# Substitutions in a minibinder against ribosomal protein bS16

An arginine on one of the target's helices lies within reach of both helices of a 71-residue minibinder and the loop between them, offering a positive charge at its tip and a hydrocarbon stem to lean against. The target is small ribosomal subunit protein bS16 from Actinomycetota. All structures and binding outcomes here come from computation, not from experiment.

Target sequence: MAVRLRLTRVGKKKQPTYRIVAADQRSPRDGRFIEIIGTYNPRAEPSAIKVNNTAAVKWLSQGAQPSERVRKLLELSGAWAAHTTGADAPEVFQVPEPEAAPEPTSEPVSAVASGSDA

Starting binder: ATYAVIATLERIIKTLKDFLKALKKALKEGDYDRAGPEDGPQGTIDLIADVEDHIAMLEALKARYEAAAAQ

Structure prediction before any mutation:
Amino acid sequence: MAVRLRLTRVGKKKQPTYRIVAADQRSPRDGRFIEIIGTYNPRAEPSAIKVNNTAAVKWLSQGAQPSERVRKLLELSGAWAAHTTGADAPEVFQVPEPEAAPEPTSEPVSAVASGSDA
Amino acid sequence: ATYAVIATLERIIKTLKDFLKALKKALKEGDYDRAGPEDGPQGTIDLIADVEDHIAMLEALKARYEAAAAQ
């Protein structure tokens, strides 16, 4: 059985969401899949990319072939380096949401910490 | 604090810009999925547009934090 890692576009024309999926190569691109291993939501602020690197490396070690778009995402997430060189990668790569915007009104006294300016 | 948020946004934006460059290179070189007949260049074109919109949204957000830090 040959497995591919594909990037599937879902959602409305103006509200796209993408999924990284493991699917049998015989399946239609937008058809059934085995597992969702990540998501990309280009409308999210800013927690937009989530990749299960552990699952991705597992599929890669079993011979799954990623599409070029998926490969580029796995290079960004660290899964590709982990697969090819054994480098460490986080179990889940997530483009982190910045902490709630610190409005000037609620935190005017931010720490007078010399460490941040040393 | 505001500077930490700016640094985080810069890291996110850089990641998306690197992804965008890779997608544009793939489109220019015709390097898109050939295993599926419906995955030709249009899927990559659509993704590029979505990534560009996302970067623009995040850069606007970063600019607001930068303005706040300058006050």

That arginine is target Arg69, which initially pairs with binder Asp33 and Asp39. The binder's first helix lays Phe19 against target Lys72, Leu73 and Leu76, while its second covers target Tyr18, Tyr40 and Pro42. Each round alters the running best, beginning with this design, and is judged against it.

1. What happens with arginine in place of binder Asp31 and asparagine in place of Asp33? Predicted binding is essentially unchanged, and neither substitution is kept. Binder position 31 only grazes target Glu68 with either side chain. Neutral Asn33 gives up the salt bridge to target Arg69, and the binder settles differently, which suggests that this bridge is dispensable in the starting arrangement.

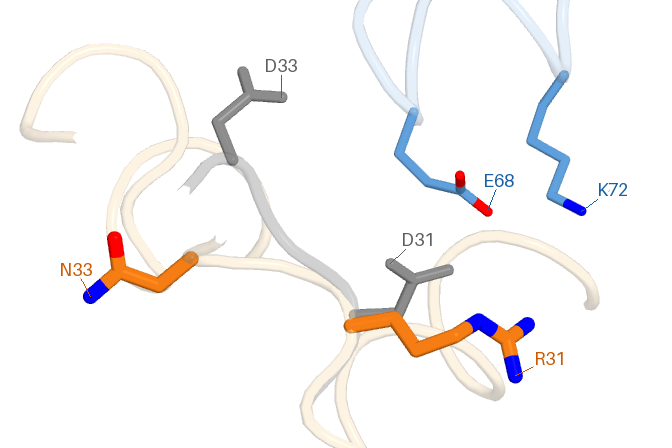
Asparagine in place of binder Asp33 and arginine in place of Asp31, with the old binder overlaid on the new pose, old side chains in gray, new ones in orange, and target Glu68 and Lys72 in blue. Here and below, any dashes link polar atoms that lie close in one sampled model; the description keeps to bonds found in a majority of the models.

2. How does the binder fare with methionine in place of Ile12 and serine in place of Asp50? Predicted binding stays about level, so the starting design remains the running best. Met12 keeps target Val95 but loses Pro46. Ser50 still hydrogen-bonds to target Tyr18, though it cannot form a salt bridge with Arg9. The binder moves and brings its Thr8 against target Pro96, possibly offsetting those losses.

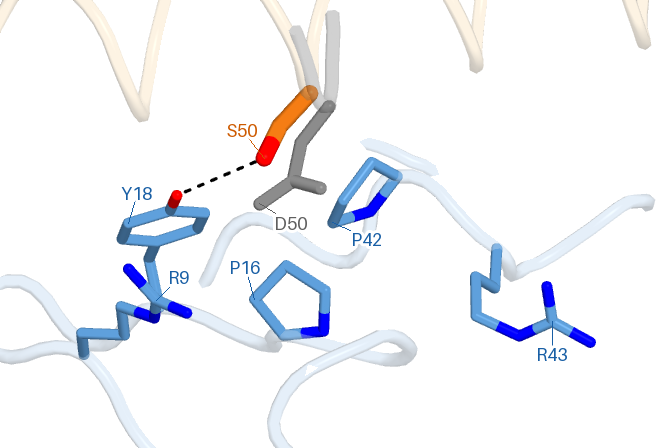
Serine in place of binder Asp50, with target Arg9, Pro16, Tyr18 and Pro42.

3. What comes of tyrosine in place of binder Thr2 and aspartate in place of Arg34? The pair is predicted to stabilize the complex and is carried forward. Neither old residue had a lasting partner. In the repositioned binder, Tyr2 rests on target Pro102, while Asp34 forms a salt bridge with target Arg69 and hydrogen bonds to Ser67 and the Leu7 backbone. A carboxylate plausibly suits this positive, donor-rich spot better than arginine does, although the round cannot divide the credit.

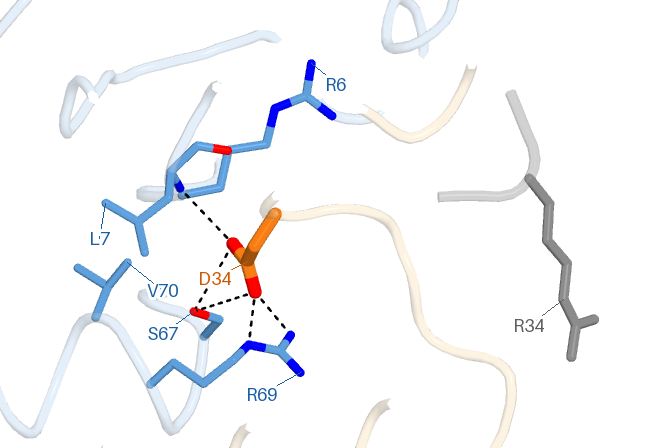
Aspartate in place of binder Arg34, with the old binder overlaid on the new pose beside target Leu7, Ser67 and Arg69.

4. What does glutamate in place of binder Asp33 do? Predicted binding is improved, and Glu33 joins the running best. By now Asp33 only brushes target Arg6 and Leu7, whereas glutamate forms a salt bridge with target Arg4. The charge is the same, so the extra methylene probably supplies the necessary reach. Binder Ala35 also gains a main-chain hydrogen bond with the backbone of target Leu7, tying the loop to a strand.

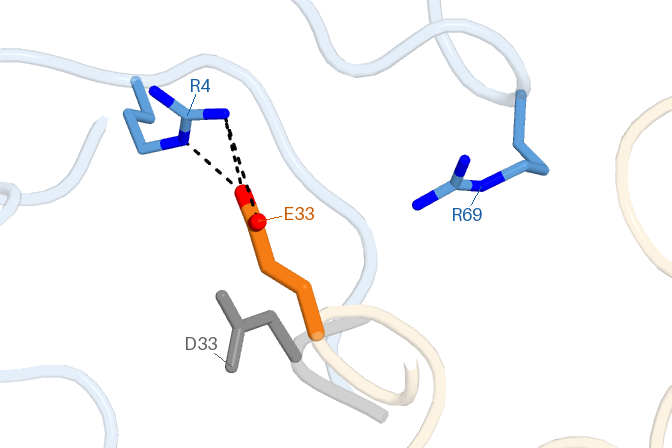
Glutamate in place of binder Asp33, with target Arg4 and Arg69.

5. What follows from aspartate in place of binder Ala22 and glycine in place of Ala35? Predicted binding is sharply reduced, and both are dropped. On the first helix, Asp22 pairs with target Lys72 but puts its negative charge near target Glu68, which alanine simply touched. In the loop, Gly35 loses the backbone bond to target Leu7 and the contact with Tyr18, and the binder is displaced. Charge repulsion, a floppier loop or both could be responsible.

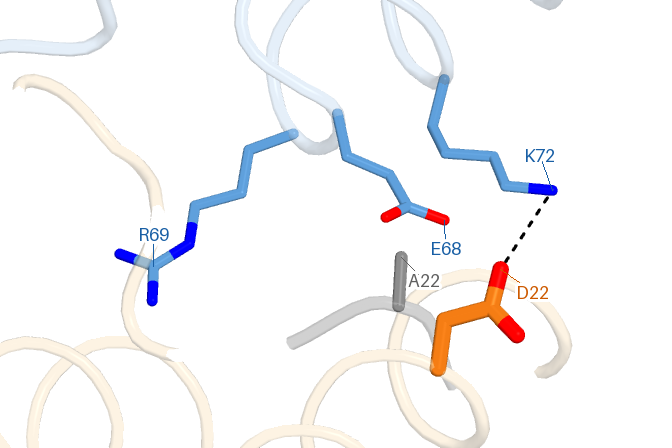
Aspartate in place of binder Ala22, with target Glu68, Arg69 and Lys72.

6. How does the complex respond to glutamine in place of binder Phe19 and glutamate in place of Leu47? These substitutions are predicted to destabilize it greatly and are not retained. The phenyl ring spans target Leu7, Tyr40, Arg69, Lys72 and Leu73, while glutamine holds only Arg69. Glu47, on the second helix, gains a hydrogen bond to target Tyr18 and a salt bridge to Arg69 but leaves Tyr40. The new polar bonds apparently cannot repay the lost nonpolar packing.

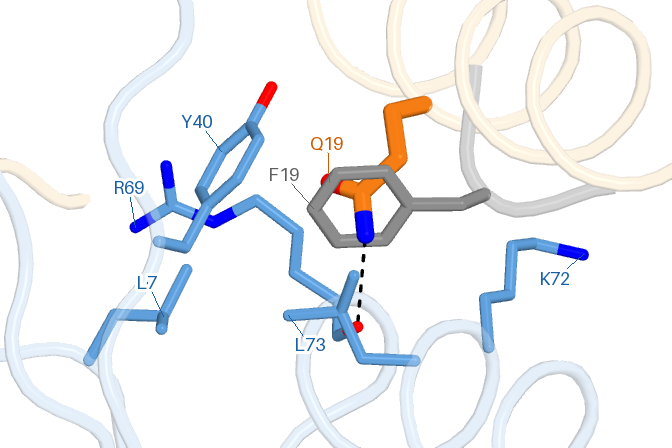
Glutamine in place of binder Phe19, with target Leu7, Tyr40, Arg69, Lys72 and Leu73.

7. What about leucine in place of binder Arg11 and tryptophan in place of Leu47? Predicted binding is much reduced, so the running best stands. Leu11 still touches target Leu76, but its side chain cannot hydrogen-bond to that residue's backbone as arginine does. Trp47 keeps target Tyr18 and trades Tyr40 for Leu7, while binder Ala35 loses its bond to that same leucine. The bulky indole may crowd the loop, though its effect is not isolated.

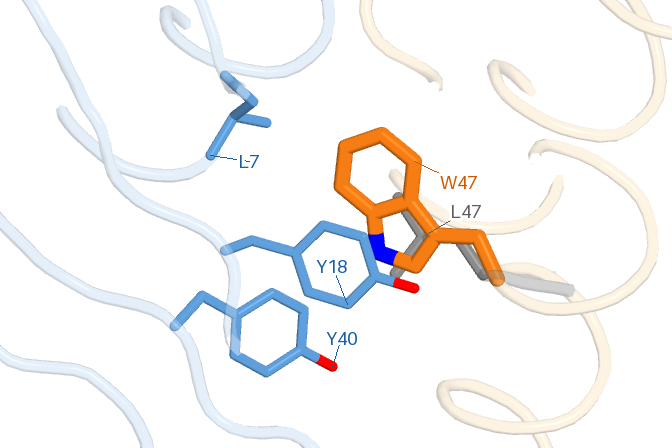
Tryptophan in place of binder Leu47, with target Leu7, Tyr18 and Tyr40.

8. Where do asparagine in place of binder Asp31 and leucine in place of His54 lead? They are predicted to destabilize the complex and are set aside. Asp31 has by this stage acquired a salt bridge to target Arg69, which the amide forfeits. Leu54 stays against target Tyr40 without histidine's hydrogen bond, and exchanges target Pro42 for Ser47 and Ile49 as the binder moves. Either lost polar interaction could account for the decline.

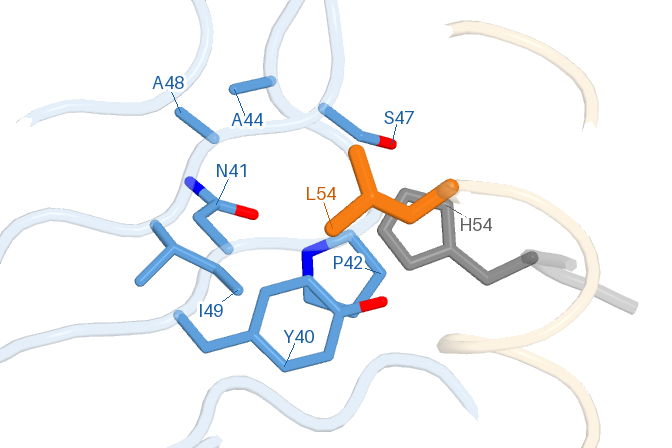
Leucine in place of binder His54, with target Tyr40, Pro42, Ser47 and Ile49.

9. What is the effect of glycine in place of both Glu33 and Ala35 in the binder's loop? A large reduction in predicted binding results, and the loop is left as it was. The salt bridge to target Arg4 disappears, and Gly35 bonds through its backbone to target Arg6, abandoning Leu7 and Tyr18. The binder changes position, with its Phe19 also leaving target Leu7. Glycine's flexibility may make the loop harder to hold in register, on top of the lost charge pair.

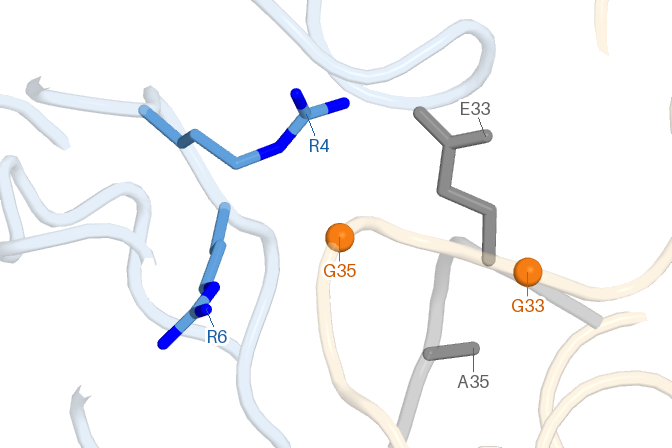
Glycine in place of binder Glu33 and Ala35, with the old binder overlaid on the new pose beside target Arg4 and Arg6.

10. How does lysine in place of binder Asp34 turn out? It is predicted to destabilize the complex severely, so aspartate stays. Lysine finds no lasting partner, the links to target Leu7, Ser67 and Arg69 vanish from this position, and the binder sits differently. This lone substitution shows that position 34 matters in its own right. Arginine was similarly idle here, so the site appears to favor a short acid over a long base.

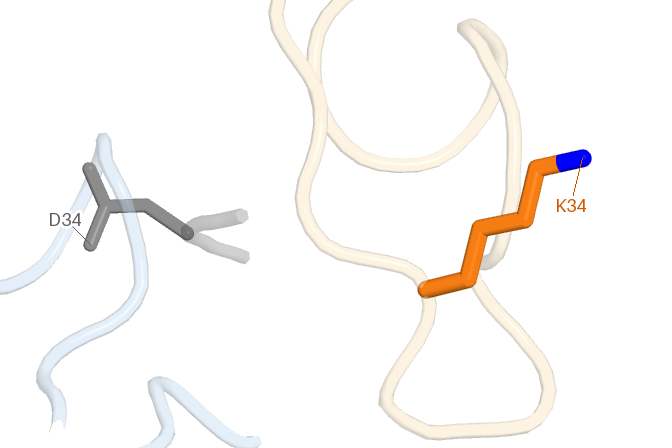
Lysine in place of binder Asp34, with the old binder overlaid on the new pose and no target residue near enough to draw.

11. What results from serine in place of binder Ala22 and glutamate in place of Met57? Predicted binding is improved, making this the running best. The small, neutral hydroxyl of Ser22 hydrogen-bonds to both target Glu68 and Arg69, without the like-charge encounter of aspartate in round 5. Glu57 gives up methionine's contact with target Glu45 and makes no steady replacement. The contacts point toward serine as the contributor, but neither substitution is tested alone.

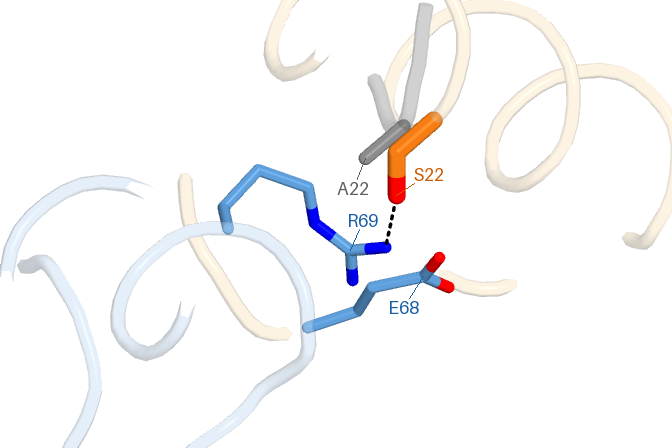
Serine in place of binder Ala22, with target Glu68 and Arg69.

12. What happens with isoleucine in place of binder Phe19? Predicted binding is about the same, and phenylalanine is retained. Isoleucine no longer reaches target Leu7 but still nestles against Leu73, Arg69 and Lys72. An aromatic ring therefore seems unnecessary if another sizable hydrophobic side chain covers this face of the target helix.

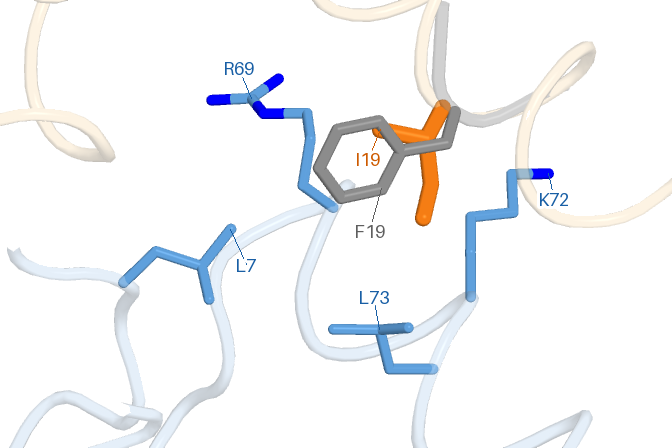
Isoleucine in place of binder Phe19, with target Leu7, Arg69, Lys72 and Leu73.

13. How does the binder fare with phenylalanine in place of Tyr2 and tryptophan in place of Asp18? Predicted binding is reduced, and neither is kept. Lacking the hydroxyl, Phe2 only skims target Pro102. Trp18 touches target Lys72 as aspartate did, but binder Phe19 loses its contact with that lysine. Looser packing at the proline, or replacing an acid with a large ring beside a positive charge, could explain the result.

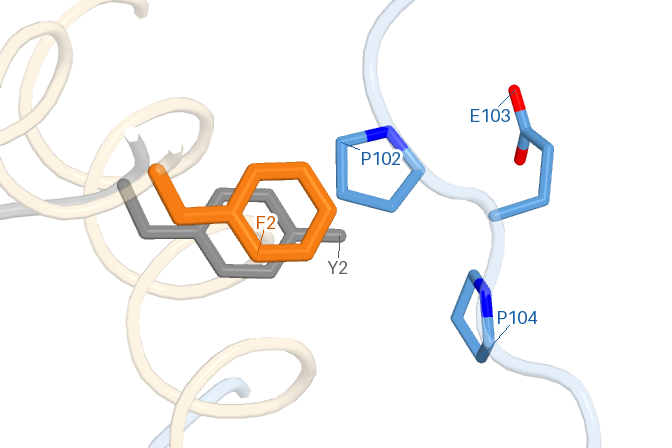
Phenylalanine in place of binder Tyr2, with target Pro102, Glu103 and Pro104.

14. What does glutamine in place of binder Phe19 do by itself? It is predicted to destabilize the complex strongly and is discarded. Glutamine hydrogen-bonds to the backbone of target Arg69 and touches Lys72, but loses Leu7 and Leu73. Binder Leu16 also comes away from target Tyr40. Since isoleucine gives up target Leu7 at no evident cost, the likelier problem is a polar amide in a greasy site, with target Leu73 left uncovered.

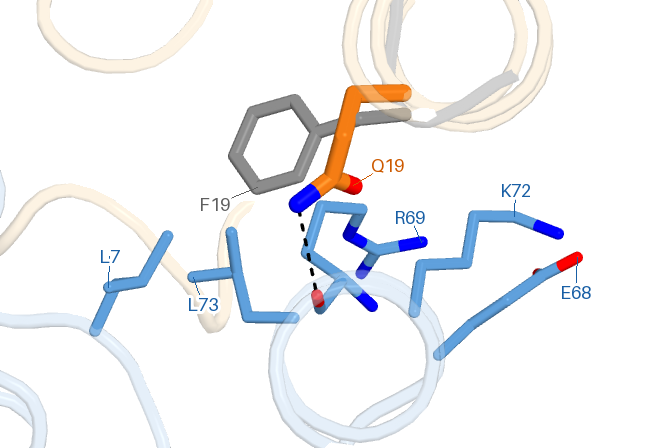
Glutamine in place of binder Phe19, with target Leu7, Glu68, Arg69, Lys72 and Leu73.

15. What comes of isoleucine in place of binder Asp39 and tyrosine in place of Arg64? Predicted binding is greatly reduced, leaving the running best as it is. Both old residues are marginal, with Asp39 just reaching target Arg29, and Arg64 grazing target Ala101 and Pro102. Ile39 now meets target Leu7, while Tyr64 has no steady partner. The binder resettles, and its Ser22 and Asp31 lose their polar links to target Arg69, so the damage may be indirect.

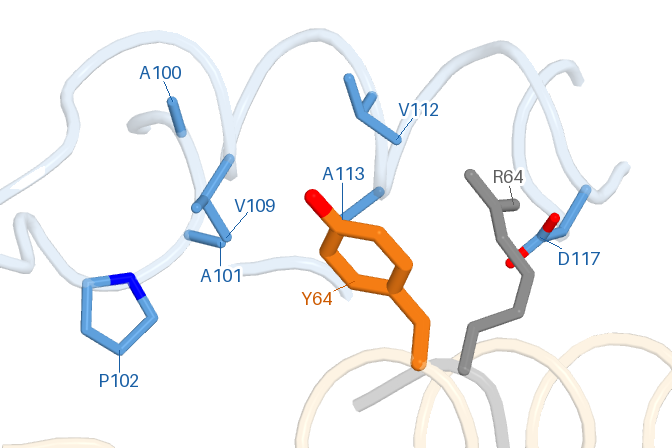
Tyrosine in place of binder Arg64, with target Ala100, Ala101 and Pro102 among the residues drawn.

16. What is the effect of serine in place of binder Ala1? It is predicted to stabilize the complex and is kept. Neither residue makes lasting contact with the target. Elsewhere, binder Ala35 regains its backbone bond to target Leu7 and its contact with Tyr18, and binder Leu47 again meets target Tyr40. The contacts do not explain how a change at the chain's tip brings this about.

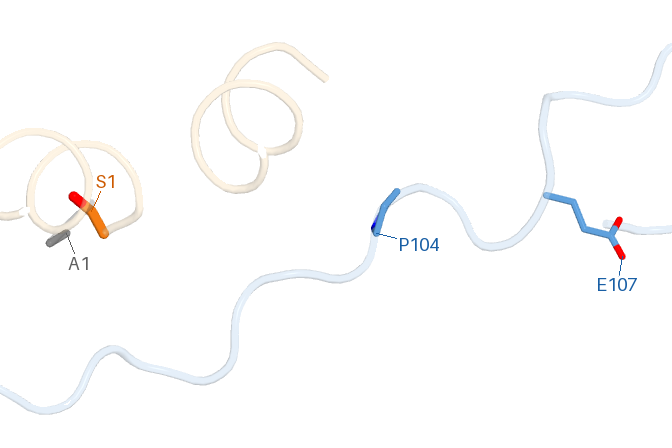
Serine in place of binder Ala1, with target Pro104 and Glu107.

The design from round 16 is the best overall, with predicted binding greatly improved over the start and a confidently modelled interface. It differs from the starting binder by Ser1, Tyr2, Ser22, Glu33, Asp34 and Glu57.

Final binder: SYYAVIATLERIIKTLKDFLKSLKKALKEGDYEDAGPEDGPQGTIDLIADVEDHIAELEALKARYEAAAAQ

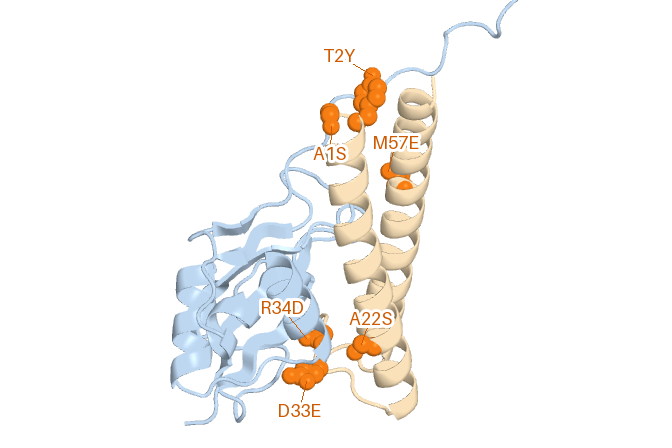
The whole final complex, with the target pale blue, the binder pale orange and side chains that differ from the start as orange spheres.

Against this target, the predictions favor an acidic binder loop flanked by hydrophobic helical contacts. In the loop, the clearest cases are Asp34, which engages target Leu7, Ser67 and Arg69, and Glu33, long enough to reach target Arg4. On the first helix, binder position 19 needs a sizable nonpolar side chain, either phenylalanine or isoleucine, against target Leu73.

Paired substitutions give less direct support for binder Asp31 beside target Arg69, binder Ala35 along target Leu7, and a small, neutral serine at binder position 22. On the second helix, they favor Leu47 against target Tyr18 and Tyr40, and binder His54 hydrogen-bonded to the latter.

The predictions argue against a positive charge at binder position 34 and a polar amide at 19. More tentatively, they disfavor glycine at 33 and 35, an acid at 22 beside target Glu68, and a charged or very bulky side chain at binder position 47.